# Side-chain recognition between a minibinder and a TlpA family reductase

The target is a TlpA family protein disulfide reductase from Bacillaceae.

Target sequence: MISMTVISFTDTDESANNAEQDSSEGAGIVPPGETGIEEGKVAPDFEVETLSGDTFRLSDLRGRKVIMNFWASWCGPCKEEMPEMQAFYEDYGDQVEVVAVNLTGNDSSIEDVREYIDQNGYTYPVPLDKDSEIQDQYSIYNIPTTYFIGTDGKVQEPPKLGPMDYDYMVDMMEKLT

Starting binder sequence: SLLEYVREKMRLIKREADKMSEDMGDAVIHFNIVKLLRKKGFSKKILDKVKKLFDSYQGDYINNFEEILEKVIEILKQ

Modelled complex:
């Protein structure tokens, strides 16, 4: 796994335990250590504006399988996989949510992002990580990177580092529960 | 110094990128240099200049790394 060495060369040391919110027991409680980006953990939640102007919140997708991709408009391998993601979304979008999180704080401009999406006719939601907060929550060090989240909101499979093809997405959709 | 620290971290990023396919290595260079500078507290104005610098290389960062490194350092001196 080549990404582990990439993580170590930045001066940031991100602990995975971000879910220290104390709330009443039972409803809405995520015990300490239950939130994270590791397999079996509840994926960190976020709420941001999408490119189309809608509000996107990851926790609103409970009950749906989620394929969550991280990309930037300058990223060659990202752009190579995005038509495959569109084809998959057209075929399976009623069974799985395809989410293309743009790393806006690391991208050129929102106008460049919009131009790229519009010119290629991509229709999956594009949440905008304007402040790099999602990038940091997910410890993104390589792009493209894709997370696979089950109907329970947990990371159920290892993230994919590098571009995906259509068949890979079908296989991962079938593994998610 | 901060600039010497950034120079050394950029070289580390390059060494890791060299272990990858060229396309993935280019992406790693661009992404992690911008991330490094943001984490070290450089202003949005400085980050925007660095992003524009990367745009001018049209994705070919590995083959131009030493030039990019020196130009980044020059931007950071402003």
């Amino acid at each position: 796994m080549i990404s582990m060495t990439v993580i170590s060369f930045t001066d940031t040391d991100e602990s995975a335990n971000n879910a220290e919110q104390d709330s009443s027991e039972g409803a809405g409680i995520v015990p300490p250590g239950e939130t994270g980006i590791e397999e079996g953990k509840v994926a960190p939640d976020f709420e941001v504006e999408t490119l189309s102007g809608d509000t996107f919140r990851l926790s609103d997708l409970r009950g749906r399988k989620v394929i969550m991709n991280f990309w930037a408009s300058w990223c060659g391998p990202c752009k190579e996989e995005m038509p495959e993601m569109q084809a998959f979304y057209e075929d399976y979008g009623d069974q799985v949510e395809v989410v293309a999180v743009n790393l806006t704080g690391n991208d050129s401009s929102i106008e460049d992002v919009r131009e790229y999406i519009d010119q290629n006719g991509y229709t999956y939601p594009v949440p905008l990580d304007k402040d790099s907060e999602i990038q940091d929550q997910y410890s993104i060090y390589n792009i493209p990177t894709t997370y696979f989240i089950g109907t329970d909101g947990k990371v159920q499979e290892p993230p994919k580092l590098g571009p995906m093809d259509y068949d890979y997405m079908v296989d991962m959709m079938e593994k998610l529960t | 110094s901060l600039l010497e620290y950034v120079r050394e971290k950029m070289r580390l990023i390059k060494r890791e990128a060299d272990k990858m396919s060229e396309d993935m290595g280019d992406a790693v260079i661009h992404f992690n240099i911008v991330k490094l500078l943001r984490k070290k507290g450089f202003s949005k104005k400085i980050l925007d200049k660095v992003k524009k610098l990367f745009d001018s290389y049209q994705g070919d960062y590995i083959n131009n790394f030493e030039e990019i490194l020196e130009k980044v350092i020059e931007i950071l001196k402003q």

Structures and binding changes alike are computed, not measured, with each outcome reflecting how a structure prediction model scores that variant's interface.

## The second helix

The first trial makes p.Lys39Arg in the binder's second helix, where lysine forms salt bridges with target Glu14 and Asp136. Predicted affinity decreases sharply, and the starting design remains the parent. Arginine finds no lasting partner, suggesting that positive charge alone is insufficient.

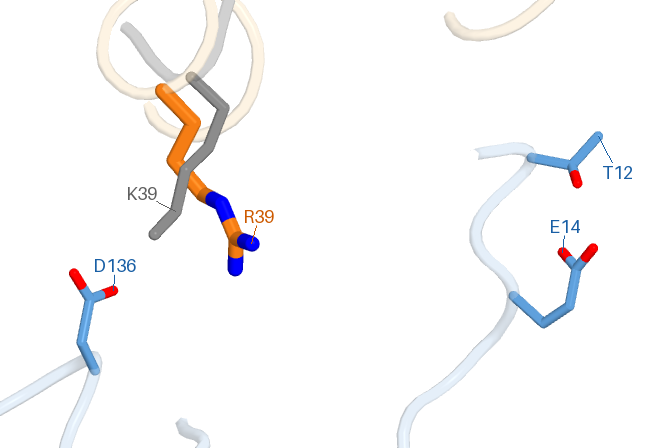
Binder mutation p.Lys39Arg, with the old side chain gray, the new one orange, and target Thr12, Glu14 and Asp136 blue. Only one of the repeated predictions is pictured each time, with dashes for its possible hydrogen bonds; the text follows the consensus of the predictions, so the two can differ.

One turn away, p.Lys35Gln replaces a lysine that hydrogen-bonds to the target's Ile140 backbone and rests against Tyr141. The variant outperforms the parent in silico and takes its place. Glutamine hydrogen-bonds to target Gln135, which may compensate for a bond lost between binder Arg38 and target Ser132.

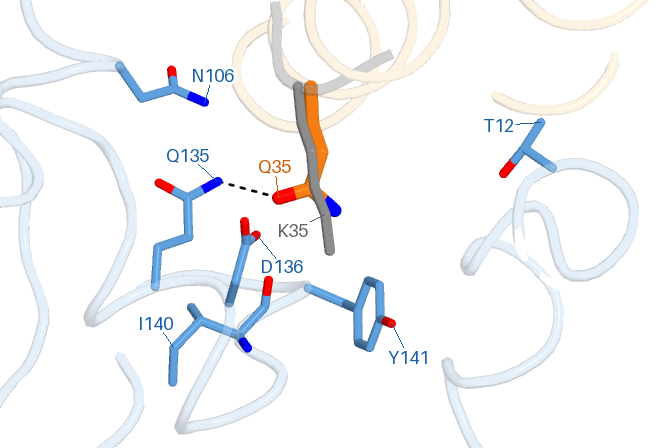
Mutation p.Lys35Gln beside target Gln135, Ile140 and Tyr141.

Mutation p.Phe31Tyr adds a hydroxyl to a ring surrounded by target Trp74, Leu103, Asn106, Gln135, Ile140, Tyr141 and Ile143. The modelled interaction gets much weaker. Tyrosine hydrogen-bonds to target Gln135 and the Ile140 backbone but leaves Ile143, while binder Lys51 loses its bond to the target's Asp107 backbone. Accommodating the hydroxyl probably displaces the ring within this largely hydrophobic pocket.

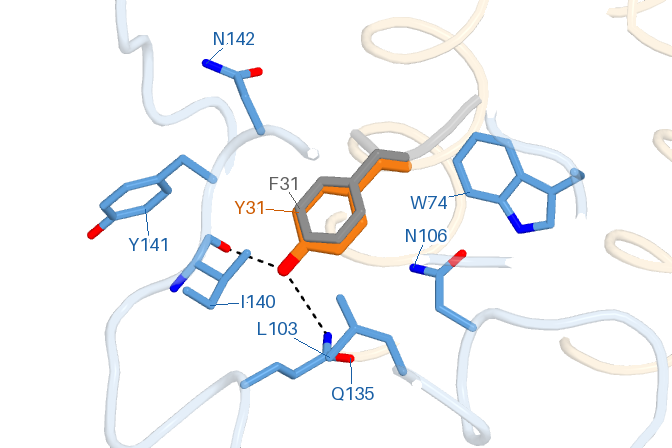
Mutation p.Phe31Tyr among target Trp74, Leu103, Gln135 and Ile140.

Next, p.His30Ile replaces a histidine lying against target Trp74. This variant is far inferior by the score. It cannot be placed reliably on the target, so contacts offer no explanation, though a branched, nonpolar side chain may suit this position poorly.

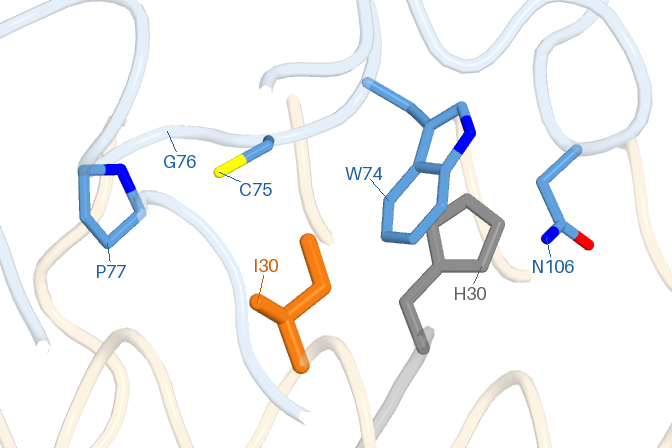
Mutation p.His30Ile near target Trp74, Pro77 and Asn106.

With p.Gln35Phe, an aromatic ring replaces the amide bonded to target Gln135. The mutation is expected to reduce affinity. Phenylalanine touches target Thr10 and Tyr141, packing that apparently does not repay the lost hydrogen bond.

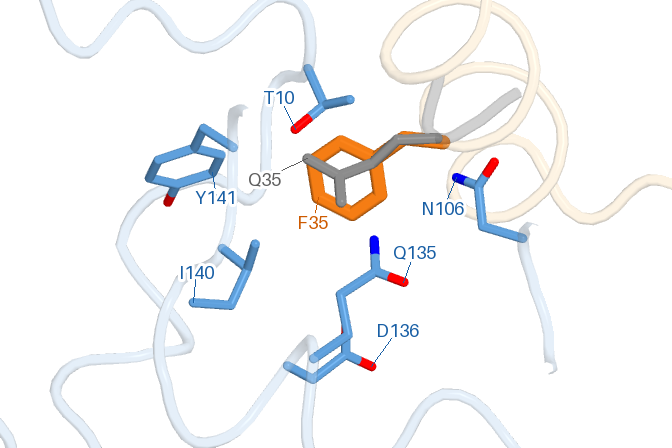
Mutation p.Gln35Phe with target Thr10, Gln135 and Tyr141.

Earlier in the helix, p.Met24Glu changes a methionine that leans on target Pro77. The variant underperforms the parent in silico by a wide margin. Glutamate still touches Pro77, so contacts alone do not explain the result; the cost of partly burying a charge is a plausible cause.

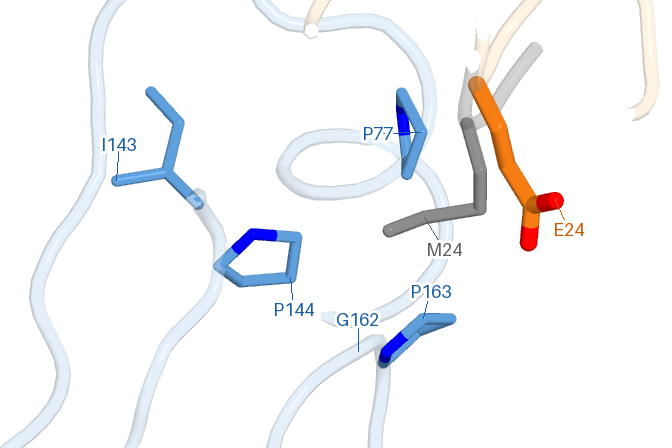
Mutation p.Met24Glu beside target Pro77, Pro144 and Gly162.

Mutation p.Gln35Tyr offers another ring in place of the glutamine bonded to target Gln135. Predicted affinity decreases greatly. Tyrosine contacts target Thr10 and Tyr141 and hydrogen-bonds to the latter. Both rings give up the Gln135 bond, suggesting that a slender polar side chain fits better.

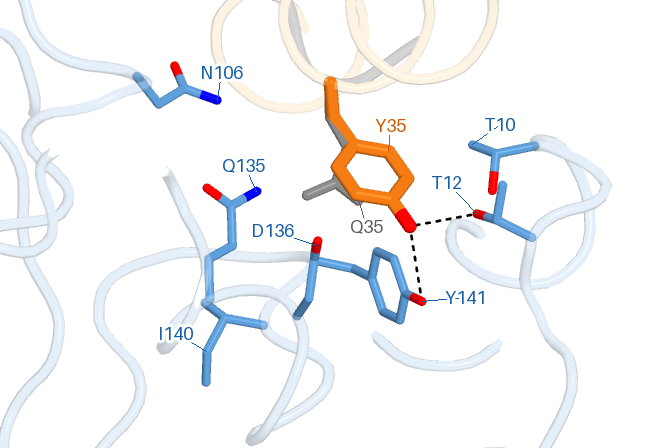
Mutation p.Gln35Tyr near target Thr10, Gln135 and Tyr141.

## The target's Tyr141 loop

The double mutation p.Ile13Tyr/p.Asn32Gln changes a first-helix isoleucine touching target Phe9 and a second-helix asparagine bonded to the target's Tyr141 backbone. The modelled interaction gets stronger, and both mutations join Gln35 in the parent.

Binder Gln32 keeps the backbone bond and also lies against Tyr141, which binder Tyr13 only grazes. Binder Met24 gains a backbone hydrogen bond with target Asn142 and contact with Pro144, and binder Val28 meets Tyr141, although binder Tyr5 loses its bond to target Asp11. A closer fit along this loop may explain the gain, but neither mutation can be credited alone.

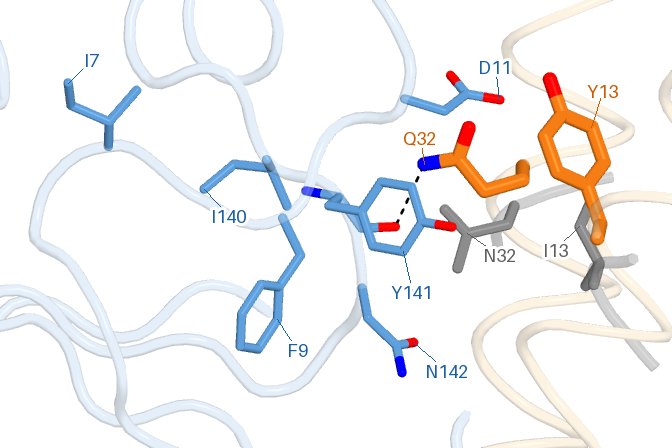
Mutations p.Ile13Tyr/p.Asn32Gln with target Phe9, Tyr141 and Asn142.

## Around target Trp74 and Asn106

In the third helix, p.Lys51His replaces a lysine that touches target Asn106 and hydrogen-bonds to the Gly105 and Asp107 backbones. By the score, the variant is greatly inferior. Histidine keeps the Asp107 bond and touches target Ser108 but misses Gly105, while binder Met24 and Val28 lose contacts along the Tyr141 loop. Lysine's reach probably helps seat the binder.

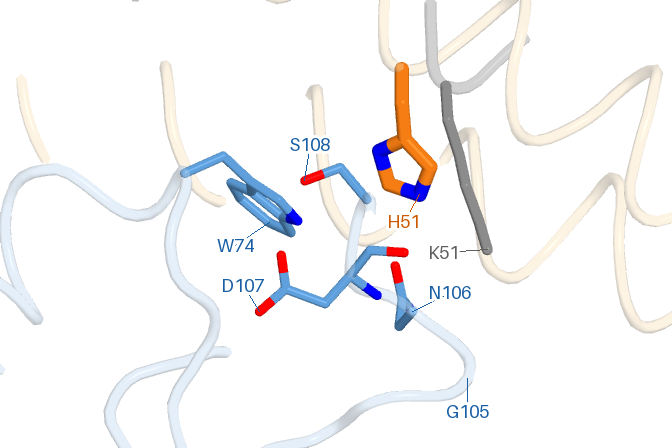
Mutation p.Lys51His beside target Gly105, Asn106, Asp107 and Ser108.

The pair p.Phe31Ser/p.Arg38Met replaces the pocket ring and an arginine that hydrogen-bonds to target Ser132 and forms a salt bridge with Asp136. It is expected to reduce affinity severely. No dependable binding arrangement emerges; lost hydrophobic packing, lost charge pairing or both could be responsible.

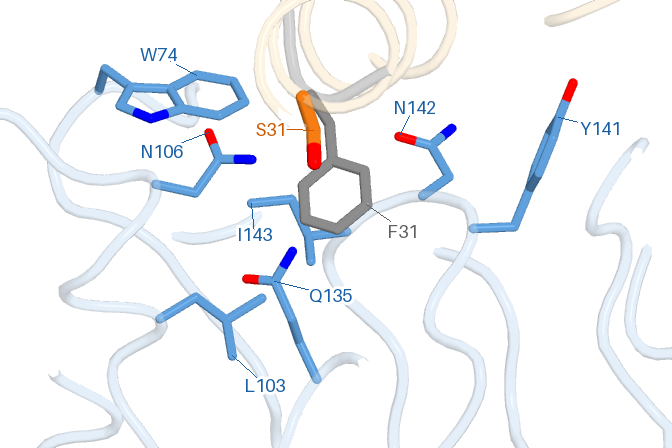
Mutation p.Phe31Ser, overlaid on the parent's pose, with target Trp74, Leu103 and Tyr141.

In p.Phe31Tyr/p.Lys51Tyr, tyrosines replace both the pocket phenylalanine and the lysine bonded to target Gly105 and Asp107. The modelled interaction becomes far weaker. The binder's placement is uncertain, and since p.Phe31Tyr is already unfavorable alone, the second mutation's share is unknown.

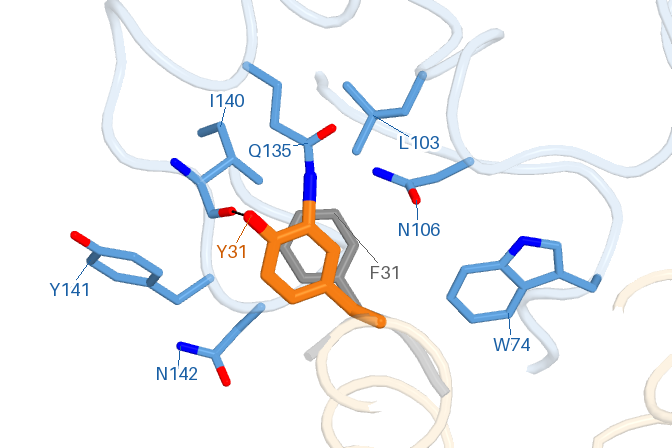
The p.Phe31Tyr component among target Trp74, Asn106 and Tyr141.

Mutation p.His30Arg puts a longer, charged side chain where histidine meets target Trp74. Predicted affinity increases, and the variant becomes the parent. Arginine preserves the Trp74 contact and adds a hydrogen bond to target Ser108. Its flat polar end and long reach, both absent from isoleucine, likely let it serve both partners.

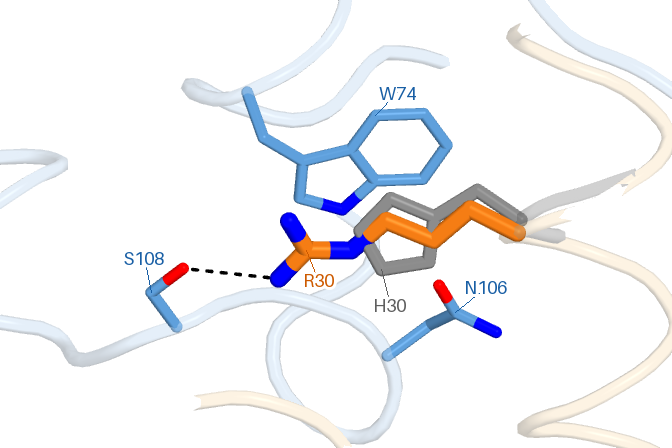
Mutation p.His30Arg with target Trp74, Asn106 and Ser108.

With p.Phe31Thr, a small polar residue replaces the ring between target Trp74, Leu103 and the Tyr141 loop. The variant underperforms in silico. Threonine touches only Tyr141, and binder Glu16, Met24 and Val28 lose contacts with that loop. New hydrogen bonds from binder Arg30 to target Asn106 and from binder Gln35 to the target's Ile140 backbone apparently cannot offset an underfilled pocket.

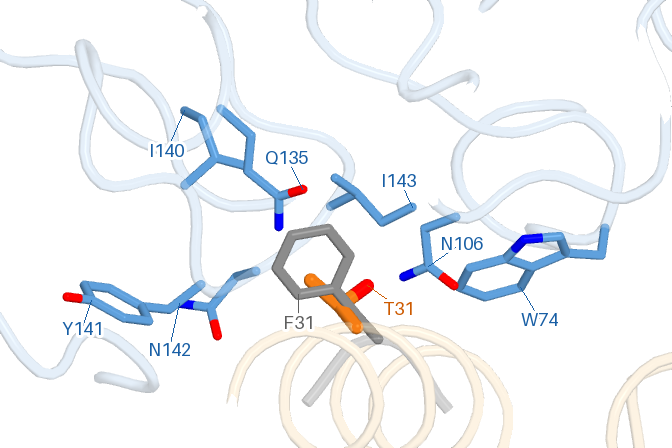
Mutation p.Phe31Thr near target Trp74, Asn106 and Tyr141.

## The polar flanks and the central pocket

In the third helix, p.Asp55Tyr replaces an aspartate that hydrogen-bonds to target Ser108 and sits near the like-charged Asp112. Predicted affinity decreases steeply. Tyrosine makes no persistent contact, and although binder Ala27 reaches target Pro77, binder Met24 and Val28 lose contacts along the Tyr141 loop. Keeping a compact partner for Ser108 seems to matter more than relieving charge repulsion.

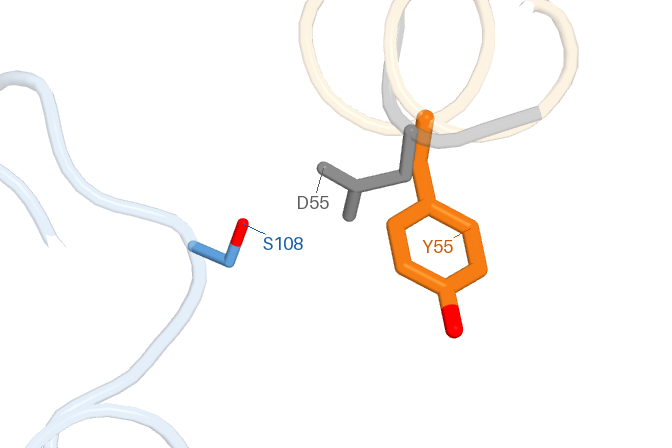
Mutation p.Asp55Tyr beside target Ser108.

The combination p.Phe31Val/p.Lys39Arg changes the pocket ring and a lysine now paired only with target Asp136. It is inferior to the parent by the score. Arginine keeps that salt bridge here, whereas valine reaches only target Trp74, Tyr141 and Ile143. Binder Arg30, Gln35 and Asp55 gain contacts, while Glu16, Met24 and Val28 lose some. Incomplete pocket filling is a likely cause, though the two effects cannot be separated.

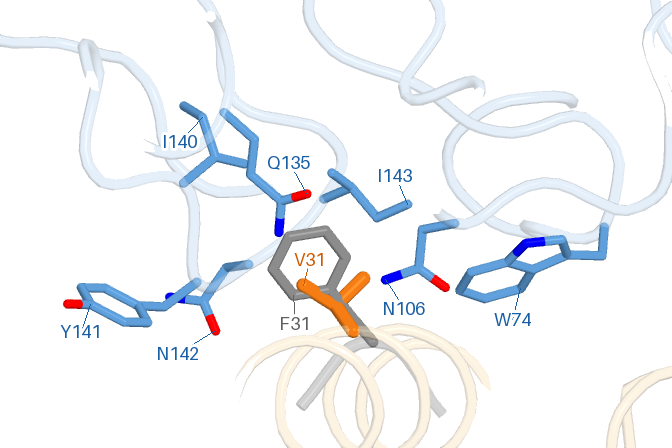
The p.Phe31Val component with target Trp74, Tyr141 and Ile143.

Mutation p.Gln35Lys restores the starting residue where glutamine bonds to target Gln135. Predicted affinity is essentially unchanged, and the parent keeps glutamine. Lysine only brushes target Asn106, Gln135, Asp136 and Ile140. Glutamine's earlier advantage may therefore depend on the surrounding binder sequence.

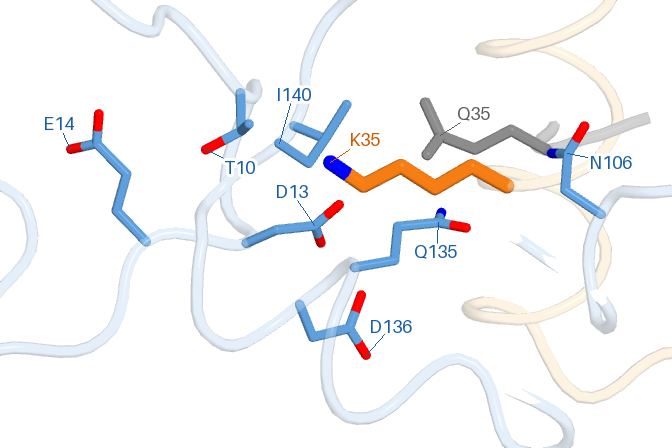
Mutation p.Gln35Lys near target Asn106, Gln135, Asp136 and Ile140.

## The whole interface

The best design carries p.Ile13Tyr/p.His30Arg/p.Asn32Gln/p.Lys35Gln. It far outperforms the starting design in silico, and its interface is predicted with confidence.

Final binder sequence: SLLEYVREKMRLYKREADKMSEDMGDAVIRFQIVQLLRKKGFSKKILDKVKKLFDSYQGDYINNFEEILEKVIEILKQ

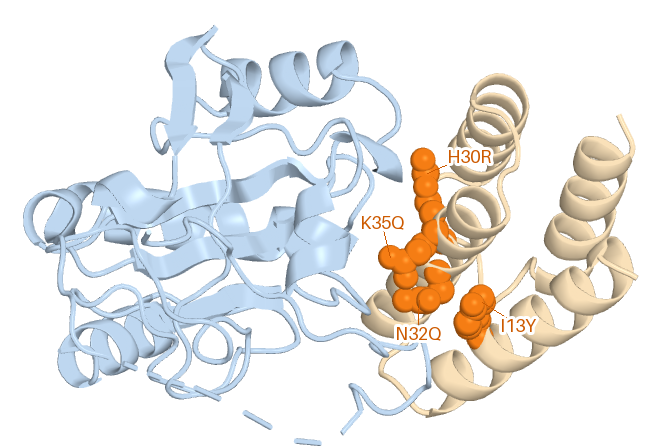
The final complex, with the target pale blue, the binder pale orange, and side chains differing from the start as orange spheres.

The predictions favor an interface carried by the binder's second helix, with phenylalanine at position 31 filling the pocket between target Trp74 and the Tyr141 loop. Around it, they favor nonpolar methionine at 24 against target Pro77, arginine at 30 spanning target Trp74 and Ser108, and glutamine at 32 against target Tyr141, tested only alongside tyrosine at 13. Position 35 suits a flexible polar residue, glutamine or, in the final setting, lysine. On the flanks, binder Arg38 and Lys39 pair with target Asp136, while binder Lys51 and Asp55 hydrogen-bond to the target's Gly105 to Ser108 segment.

The predictions disfavor shrinking or hydroxylating the binder's ring at 31, along with glutamate at 24, isoleucine at 30, aromatic residues at 35, 51 or 55, and, at least in the starting design, arginine at 39.